Substitutions in a nanobody designed against a Mangrovibacterium cyclase

The target was a cyclase from Mangrovibacterium, possibly a single domain of the protein, with the sequence: MITTFIKHSVKDFASWKAVYDDFTPVAKGKGVVEEHVFRDPGSPDQVIVTHAFNTMKDATDFFNSGELKEAMENAGVSSAPEIWFGEELKPTGY

The starting nanobody had the sequence: QVQLVESGGGLVQPGRSLRLSCAASGYTFRGQLVAWYRQAPGKQRELVASILSASRTDYADSVKGRFTISRDNGKNTVYLQMNSLKPEDTAVYYCNVPAYDYWGQGTQVTVSS

Modelled complex:
């Protein structure tokens, strides 16, 4: 499974979260199989979002989709996002 | 300032091979998802191949077994080896970094008798 990590700030968390939640069904239809939203407890306007994909194709299509670009424009993202990728390696005993 | 520069396109006969290169400046490909797209006249741009690592690649069904994507992190360059070219492969080929919406200017590939 390939997971994308996106860190950025938001102008208004409640407004951003509403757009994010409205997008979840679209994200599932584009192959997102797991997602998480994290918030910096010391800086509540800073978020980290994760999306997991089973395939490289789904991850590539997701980031280049018109629907994602439109949602990000509507959500009030207030900084250039920092994006990286990870391959999940689950530890034993969890 | 980020630039992606494609090269290696040209006019070739069916059945021949070409190797496309995408060199990046102002951006490091290591650890990032990089893709090749193509667009034929009058058609929508389509994903051809993507690479995250040497063991993490993907291909459109129409090019599987004929095209190979690879990356040389030391040269900060991504390649597309295109074998057994068909007229249907005629298009402008674009290098793309999806996460940041970076696109090259494209390189023309024309497969014609």
């Amino acid at each position: 499974m390939i997971t994308t990590f996106i860190k950025h700030s938001v102008k208004d968390f409640a407004s951003w979260k509403a757009v994010y939640d409205d997008f979840t069904p679209v994200a599932k239809g584009k192959g997102v199989v797991e997602e998480h939203v994290f918030r910096d407890p010391g800086s509540p306007d800073q978020v980290i979002v994760t999306h997991a994909f089973n395939t490289m194709k789904d991850a590539t299509d997701f980031f280049n989709s018109g629907e994602l670009k439109e949602a990000m424009e509507n959500a009030g993202v207030s900084s250039a996002p920092e994006i990286w990728f990870g391959e999940e390696l689950k530890p034993t005993g969890y | 300032q980020v630039q992606l520069v494609e090269s290696g396109g040209g006019l070739v006969q069916p059945g021949r091979s070409l190797r496309l290169s995408c060199a990046a400046s102002g951006y490091t490909f290591r650890g990032q998802l990089v893709a090749w797209y193509r667009q034929a006249p009058g058609k929508q741009r389509e994903l051809v191949a993507s690479i995250l690592s040497a063991s993490r690649t993907d291909y459109a069904d129409s090019v599987k077994g004929r095209f190979t994507i690879s990356r040389d992190n030391g040269k900060n360059t991504v390649y597309l080896q295109m074998n057994s070219l068909k007229p249907e492969d005629t298009a402008v080929y674009y290098c793309n970094v999806p996460a940041y919406d970076y696109w090259g200017q494209g390189t023309q590939v024309t497969v014609s008798s």

Residues are numbered sequentially along each chain, not by an antibody scheme. All structures and binding effects described here were computed, and none was measured.

The site on the target comprised a helical stretch that included M56, K57, A59, T60, F63, N64 and K69, and strand residues that included I2, I83, F85 and E87. In the starting model, the nanobody's L33 (CDR1) and L52 (CDR2) lay against a nonpolar patch around target M56 and F85. Its Q32 and Y100 hydrogen-bonded to the backbone of target I83, and its Y37 and N96 to target N64. Salt bridges joined nanobody R56 to target E87 and nanobody D101 to target K69. Each variant carried two nanobody substitutions and was compared with its parent, the best design up to that point.

(1) G31K in CDR1 and P98H in CDR3 were predicted to weaken binding. In the parent, G31 had only grazed target F85, while P98 rested against target N64. The variant could not be placed reliably on the target, so its contacts were unknown. Glycine and proline both have unusual backbone preferences, and replacing either may have altered a loop's shape.

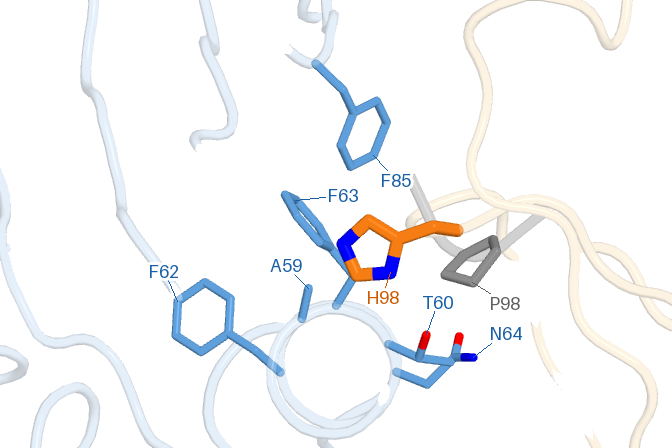
P98H near target T60, F63 and N64, with the variant laid onto the parent's pose; in the close-ups the old side chain is gray, the new one orange and target residues blue. The close-ups each come from a single predicted structure, whose polar contacts are dashed; the discussion ignores those that don't recur across predictions.

(2) Combining L52Y and T57E in CDR2 gave a large predicted loss. L52 had packed against target I2, M56 and F85, whereas T57 made only marginal contact with M56. No dependable pose emerged. The leucine's more extensive contacts made it the likelier source of the loss, since tyrosine brings a broad ring and a polar hydroxyl to a nonpolar patch.

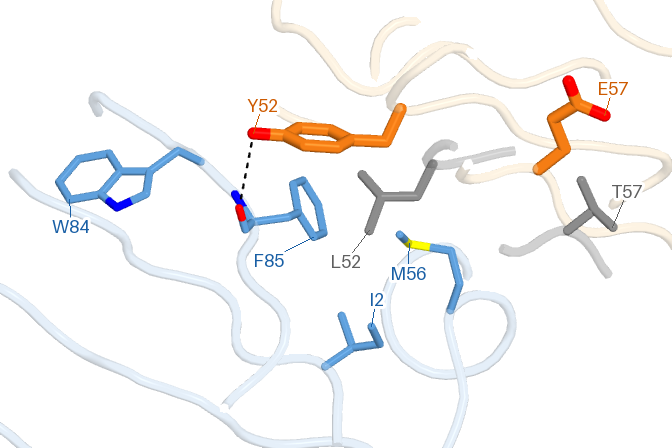
L52Y and T57E, shown with target I2, M56, W84 and F85.

(3) L33I in CDR1 and R56N in CDR2 were predicted to strengthen binding, and the variant became the parent. I33 kept the leucine's contacts with target M56, A59 and F85, but not T60. N56 replaced the salt bridge to target E87 with a hydrogen bond and packed against M56 instead of I2. Elsewhere, nanobody S53 gained a hydrogen bond to E87 and P98 reached target F63, while D58 lost its bond to the backbone of target K57. The shorter side chain at 56 may have let CDR2 settle around the glutamate, although the two substitutions' contributions could not be separated.

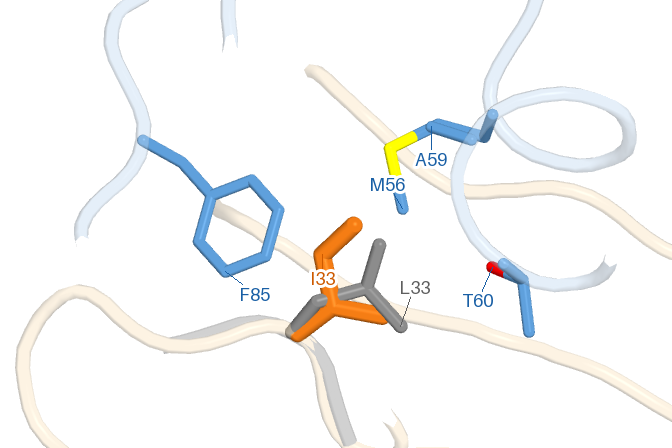
L33I beside target M56, A59, T60 and F85.

(4) A predicted loss followed from N56D and P98I. The aspartate, which cannot donate the amide's hydrogen bond, placed a negative charge near target E87 and packed only against I2. I98 kept contact with target F63 but exchanged N64 for T60. Nanobody L47 and S50 both lost their hold on T60, although G31 gained a backbone hydrogen bond to target F85. Charge repulsion and a shift along the helix were both plausible causes.

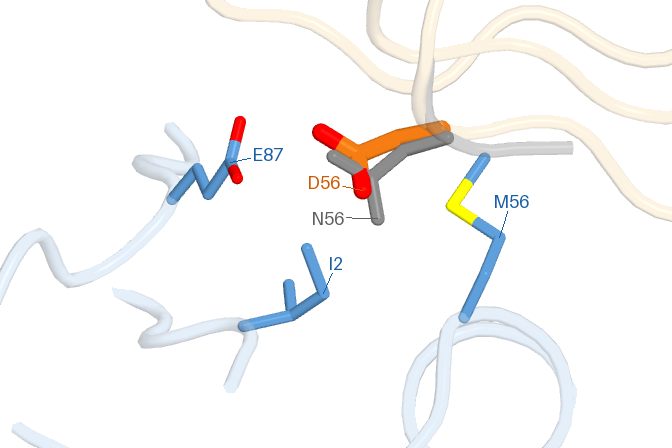
N56D with target I2, M56 and E87.

(5) The adjacent CDR2 substitutions T57W and D58H produced a predicted gain and were carried forward. W57 brushed target M56 as lightly as the threonine had, and H58 packed against target M56 and K57 as the aspartate had. The contacts therefore did not explain the gain, though a histidine ring may cover those long side chains better than a small carboxylate does.

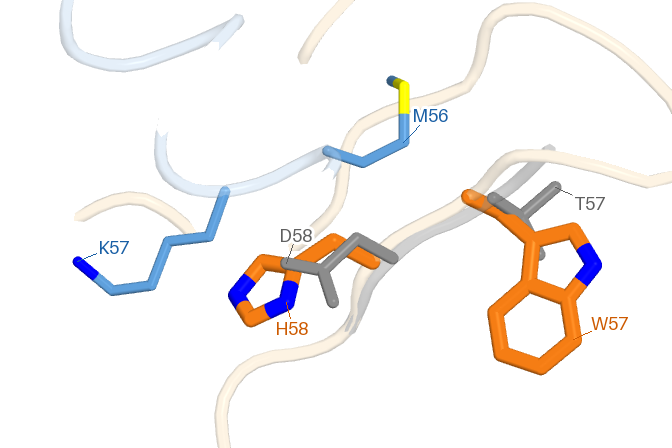
D58H and T57W next to target M56 and K57.

(6) The reversions I33L and H58D were predicted to weaken binding. L33 regained contact with target T60. D58 hydrogen-bonded to the backbone of target K57 but lost the histidine's packing against M56 and K57. In the nanobody framework, Y37 picked up contact with T60 and L47 with K57. These additions evidently did not compensate, suggesting that I33, H58 or both suited the helix better.

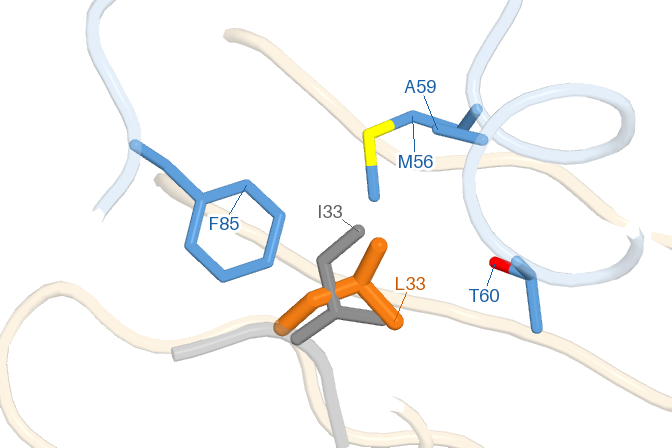
I33L among target M56, A59, T60 and F85.

(7) Pairing I33L with N56R also gave a predicted loss. L33 again reached target T60, and R56 restored the salt bridge to target E87 while packing against the same residues as the asparagine. Nanobody Y37 added packing against target N64, but S53 lost its hydrogen bond to E87 and L52 its contact with target I2. This reversal of variant 3 supported the I33 and N56 pair, and suggested that the long arginine engaged E87 at its neighbours' expense.

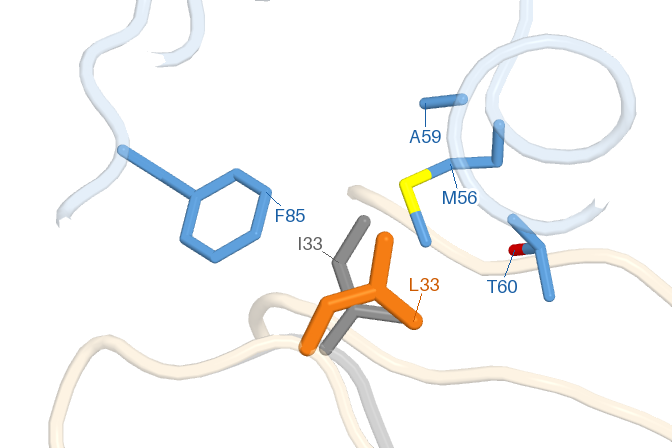
I33L at the patch formed by target M56, A59, T60 and F85.

(8) N56E and D101A left predicted binding essentially unchanged, and the parent was retained. E56 still packed against target I2, M56 and E87, but lost the hydrogen bond and brought like charges together. In CDR3, A101 gave up the salt bridge to target K69 and made no persistent contact. Unless the two effects offset each other, neither polar interaction was essential. The result also argued against blaming repulsion alone for the loss in variant 4.

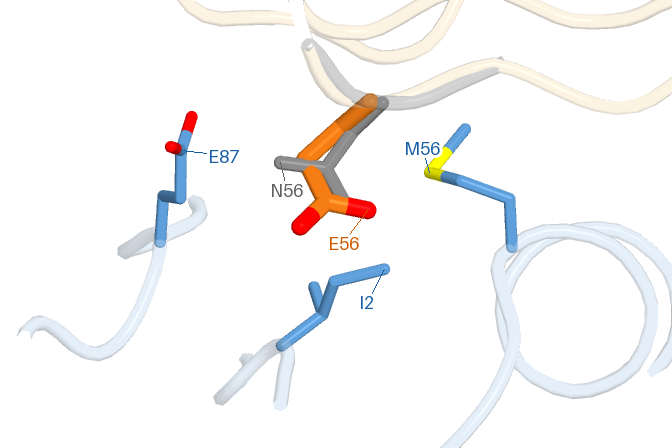
N56E alongside target I2, M56 and E87.

(9) S50H and S53K, both in CDR2, were predicted to weaken binding severely. S50 had packed against and hydrogen-bonded to target T60, and S53 had hydrogen-bonded to target E87. The variant had no reliable pose. A lysine near a glutamate might seem favorable, but one or both serines probably occupied spaces too confined for a larger residue.

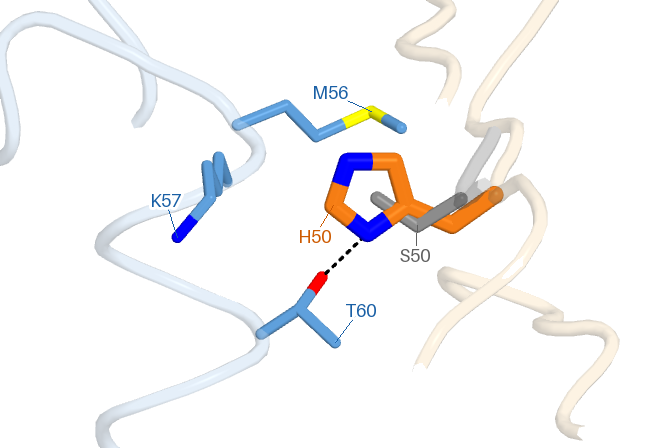
S50H near target M56, K57 and T60.

(10) S55V in CDR2 and D101R in CDR3 yielded a predicted gain, making this variant the new parent. V55 lightly touched target E87, where the serine had made no lasting contact. R101 replaced the salt bridge with packing against target K69 and a hydrogen bond to the backbone of target F63. Arginine's length may have allowed it to lie along the lysine while offering its charged end to a backbone carbonyl. Its contacts changed more than those of the valine, but neither substitution was tested alone.

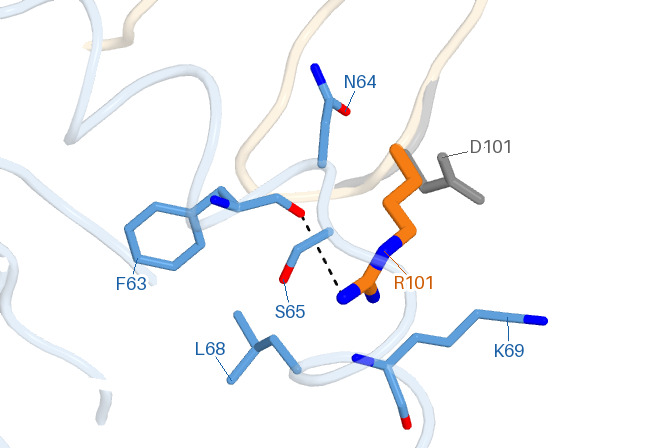
D101R with target F63, N64, S65, L68 and K69.

(11) With I33L and L52P, the predicted loss was large. The parent's I33 and L52 had both covered target M56 and F85, with L52 also reaching I2 and E87. No trustworthy pose was obtained. Because I33L had accompanied milder losses in variants 6 and 7, proline was the stronger suspect: it shortens the nonpolar side chain and constrains the CDR2 backbone.

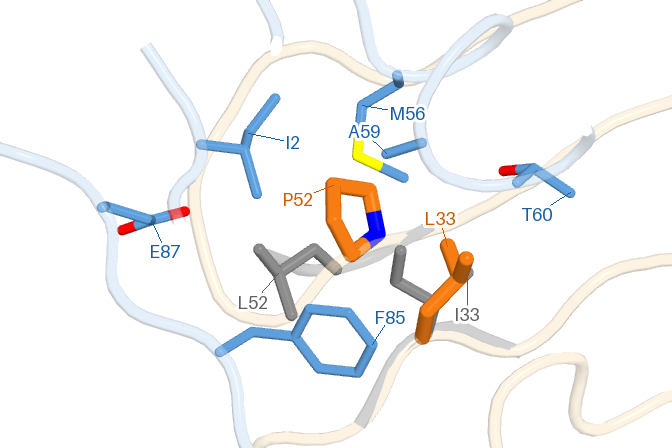
I33L and L52P laid onto the parent's pose, near target I2, M56, F85 and E87.

(12) S50Y and P98F were predicted to weaken binding greatly. They put aromatic rings where small residues had met the target helix, S50 at T60 and P98 at F63 and N64. The variant's position on the target was uncertain, so crowding could only be inferred, but it agreed with the earlier losses involving either position.

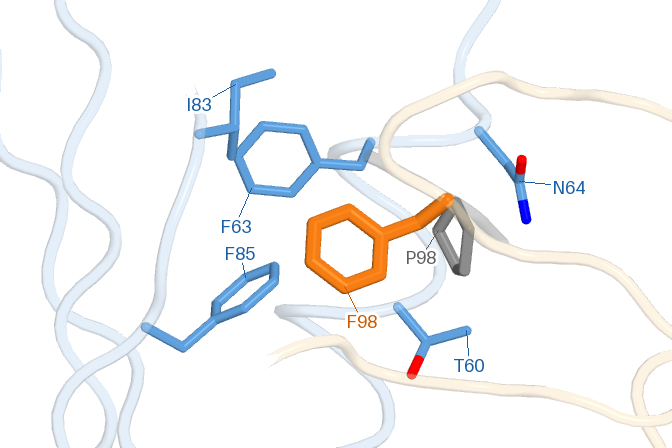
P98F laid onto the parent's pose, near target T60, F63, N64 and F85.

(13) A large predicted loss likewise resulted from S53Y and P98H, again without a credible pose. Tyrosine retains a hydroxyl but holds it much farther from the backbone, where it might not reproduce the serine's bond to target E87. Histidine may also have fitted poorly in the proline's place against target F63 and N64, as it was present in the loss of variant 1.

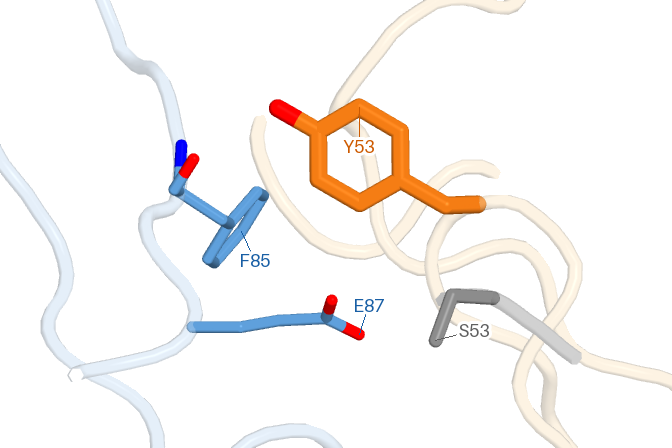
S53Y laid onto the parent's pose, beside target F85 and E87.

(14) In CDR3, Y100L and R101W were predicted to weaken binding sharply. Y100 had packed against target I83 and hydrogen-bonded to its backbone, whereas L100 only skimmed I83 and P81. Nanobody Q32 also lost its packing against target F85. W101 preserved the bond to the backbone of target F63 and the contact with K69, adding N64 and S65. The damage therefore appeared to lie mainly in the loosened grip on the target strand.

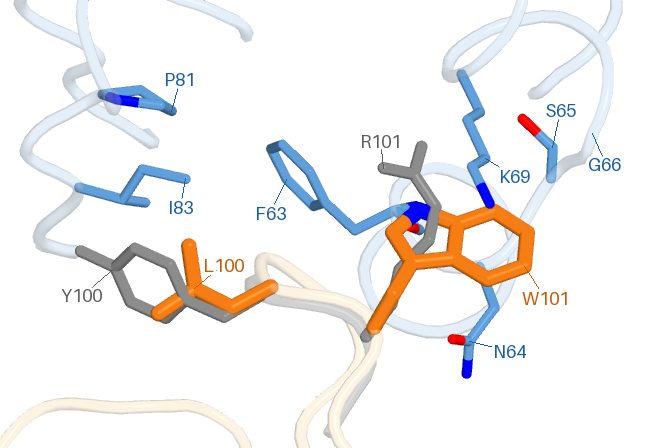
R101W and Y100L with target F63, N64, K69, P81 and I83.

(15) L52Y together with S53R brought a large predicted loss. Y52 packed against target F85 and hydrogen-bonded to its backbone, but gave up the leucine's contacts with I2, M56 and E87. R53 made no stable contact, despite a charge complementary to E87. Nanobody Q32 lost its packing against F85, I33 its contact with target A59, and S50 its hydrogen bond to target T60. Such widespread changes suggested that the bulkier CDR2 could no longer sit closely on the target.

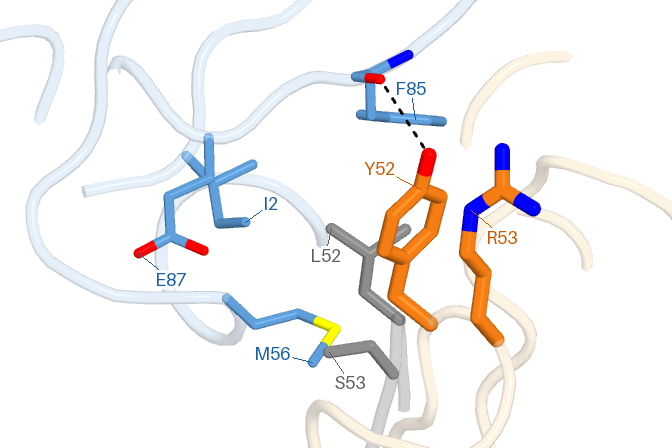
L52Y and S53R with target I2, M56, F85 and E87.

(16) H58W and R101W were predicted to weaken binding. W58 touched target K57 but no longer M56, and nanobody S53 and N56 lost, respectively, a hydrogen bond and packing to target E87. W101 kept the arginine's contacts with target F63 and K69, which pointed toward disturbance of CDR2 as the cause. The milder loss than in variant 14, which shared R101W, was also consistent with an important role for Y100.

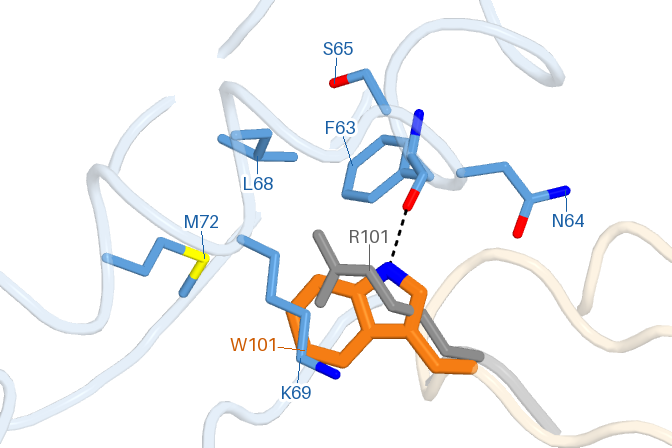
R101W near target F63, N64, L68 and K69.

(17) L52H and N96H led to a large predicted loss. One histidine replaced the leucine on the target's nonpolar patch, and the other replaced a CDR3 asparagine that hydrogen-bonded to target N64. The variant could not be positioned with confidence. Every replacement of L52 had accompanied a large loss, suggesting that both its shape and its nonpolar character mattered, while the effect of N96H remained unresolved.

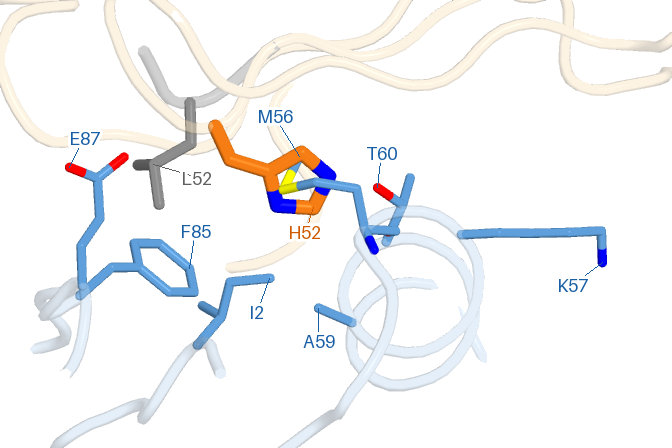
L52H laid onto the parent's pose, near target I2, M56, F85 and E87.

The best design overall was variant 10, which carried L33I, S55V, R56N, T57W, D58H and D101R. It was predicted to bind far more strongly than the starting nanobody, and its interface was modelled with confidence.

Its sequence was: QVQLVESGGGLVQPGRSLRLSCAASGYTFRGQIVAWYRQAPGKQRELVASILSAVNWHYADSVKGRFTISRDNGKNTVYLQMNSLKPEDTAVYYCNVPAYRYWGQGTQVTVSS

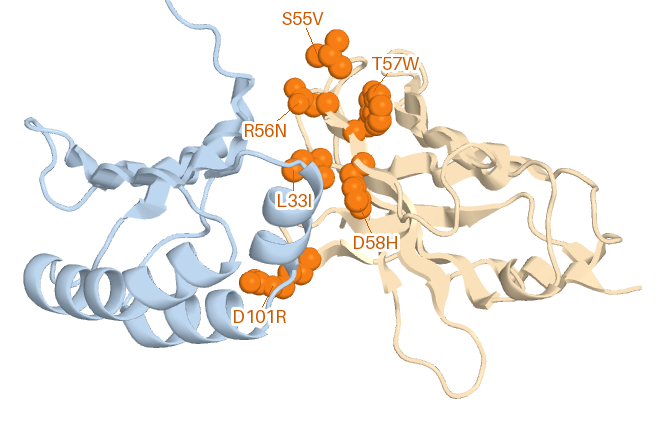
The final complex, with the target in pale blue, the nanobody in pale orange and the side chains that differ from the start as orange spheres.

Although no substitution was tested singly, the predictions favored a consistent arrangement. The target's M56 and F85 patch was best covered by branched aliphatic residues, I33 and especially L52, with H58 lying against target M56 and K57. Target E87 was well served by the short, neutral hydrogen-bond donors S53 and N56, although glutamate at 56 appeared tolerable. Along the target helix, the preferred designs kept compact S50 at T60, P98 at F63 and N64, the hydrogen bonds from Y37 and N96 to N64, and a long R101 reaching the F63 backbone. On the target strand, they retained Q32 and Y100 as partners for the I83 backbone.

The predictions disfavored enlarging nanobody positions 50, 53 and 98, replacing L52 with a ring, and exchanging Y100 for leucine. They also gave little reason to pursue salt bridges for their own sake: the best design had neither of the original two, and relied instead on close packing and hydrogen bonds.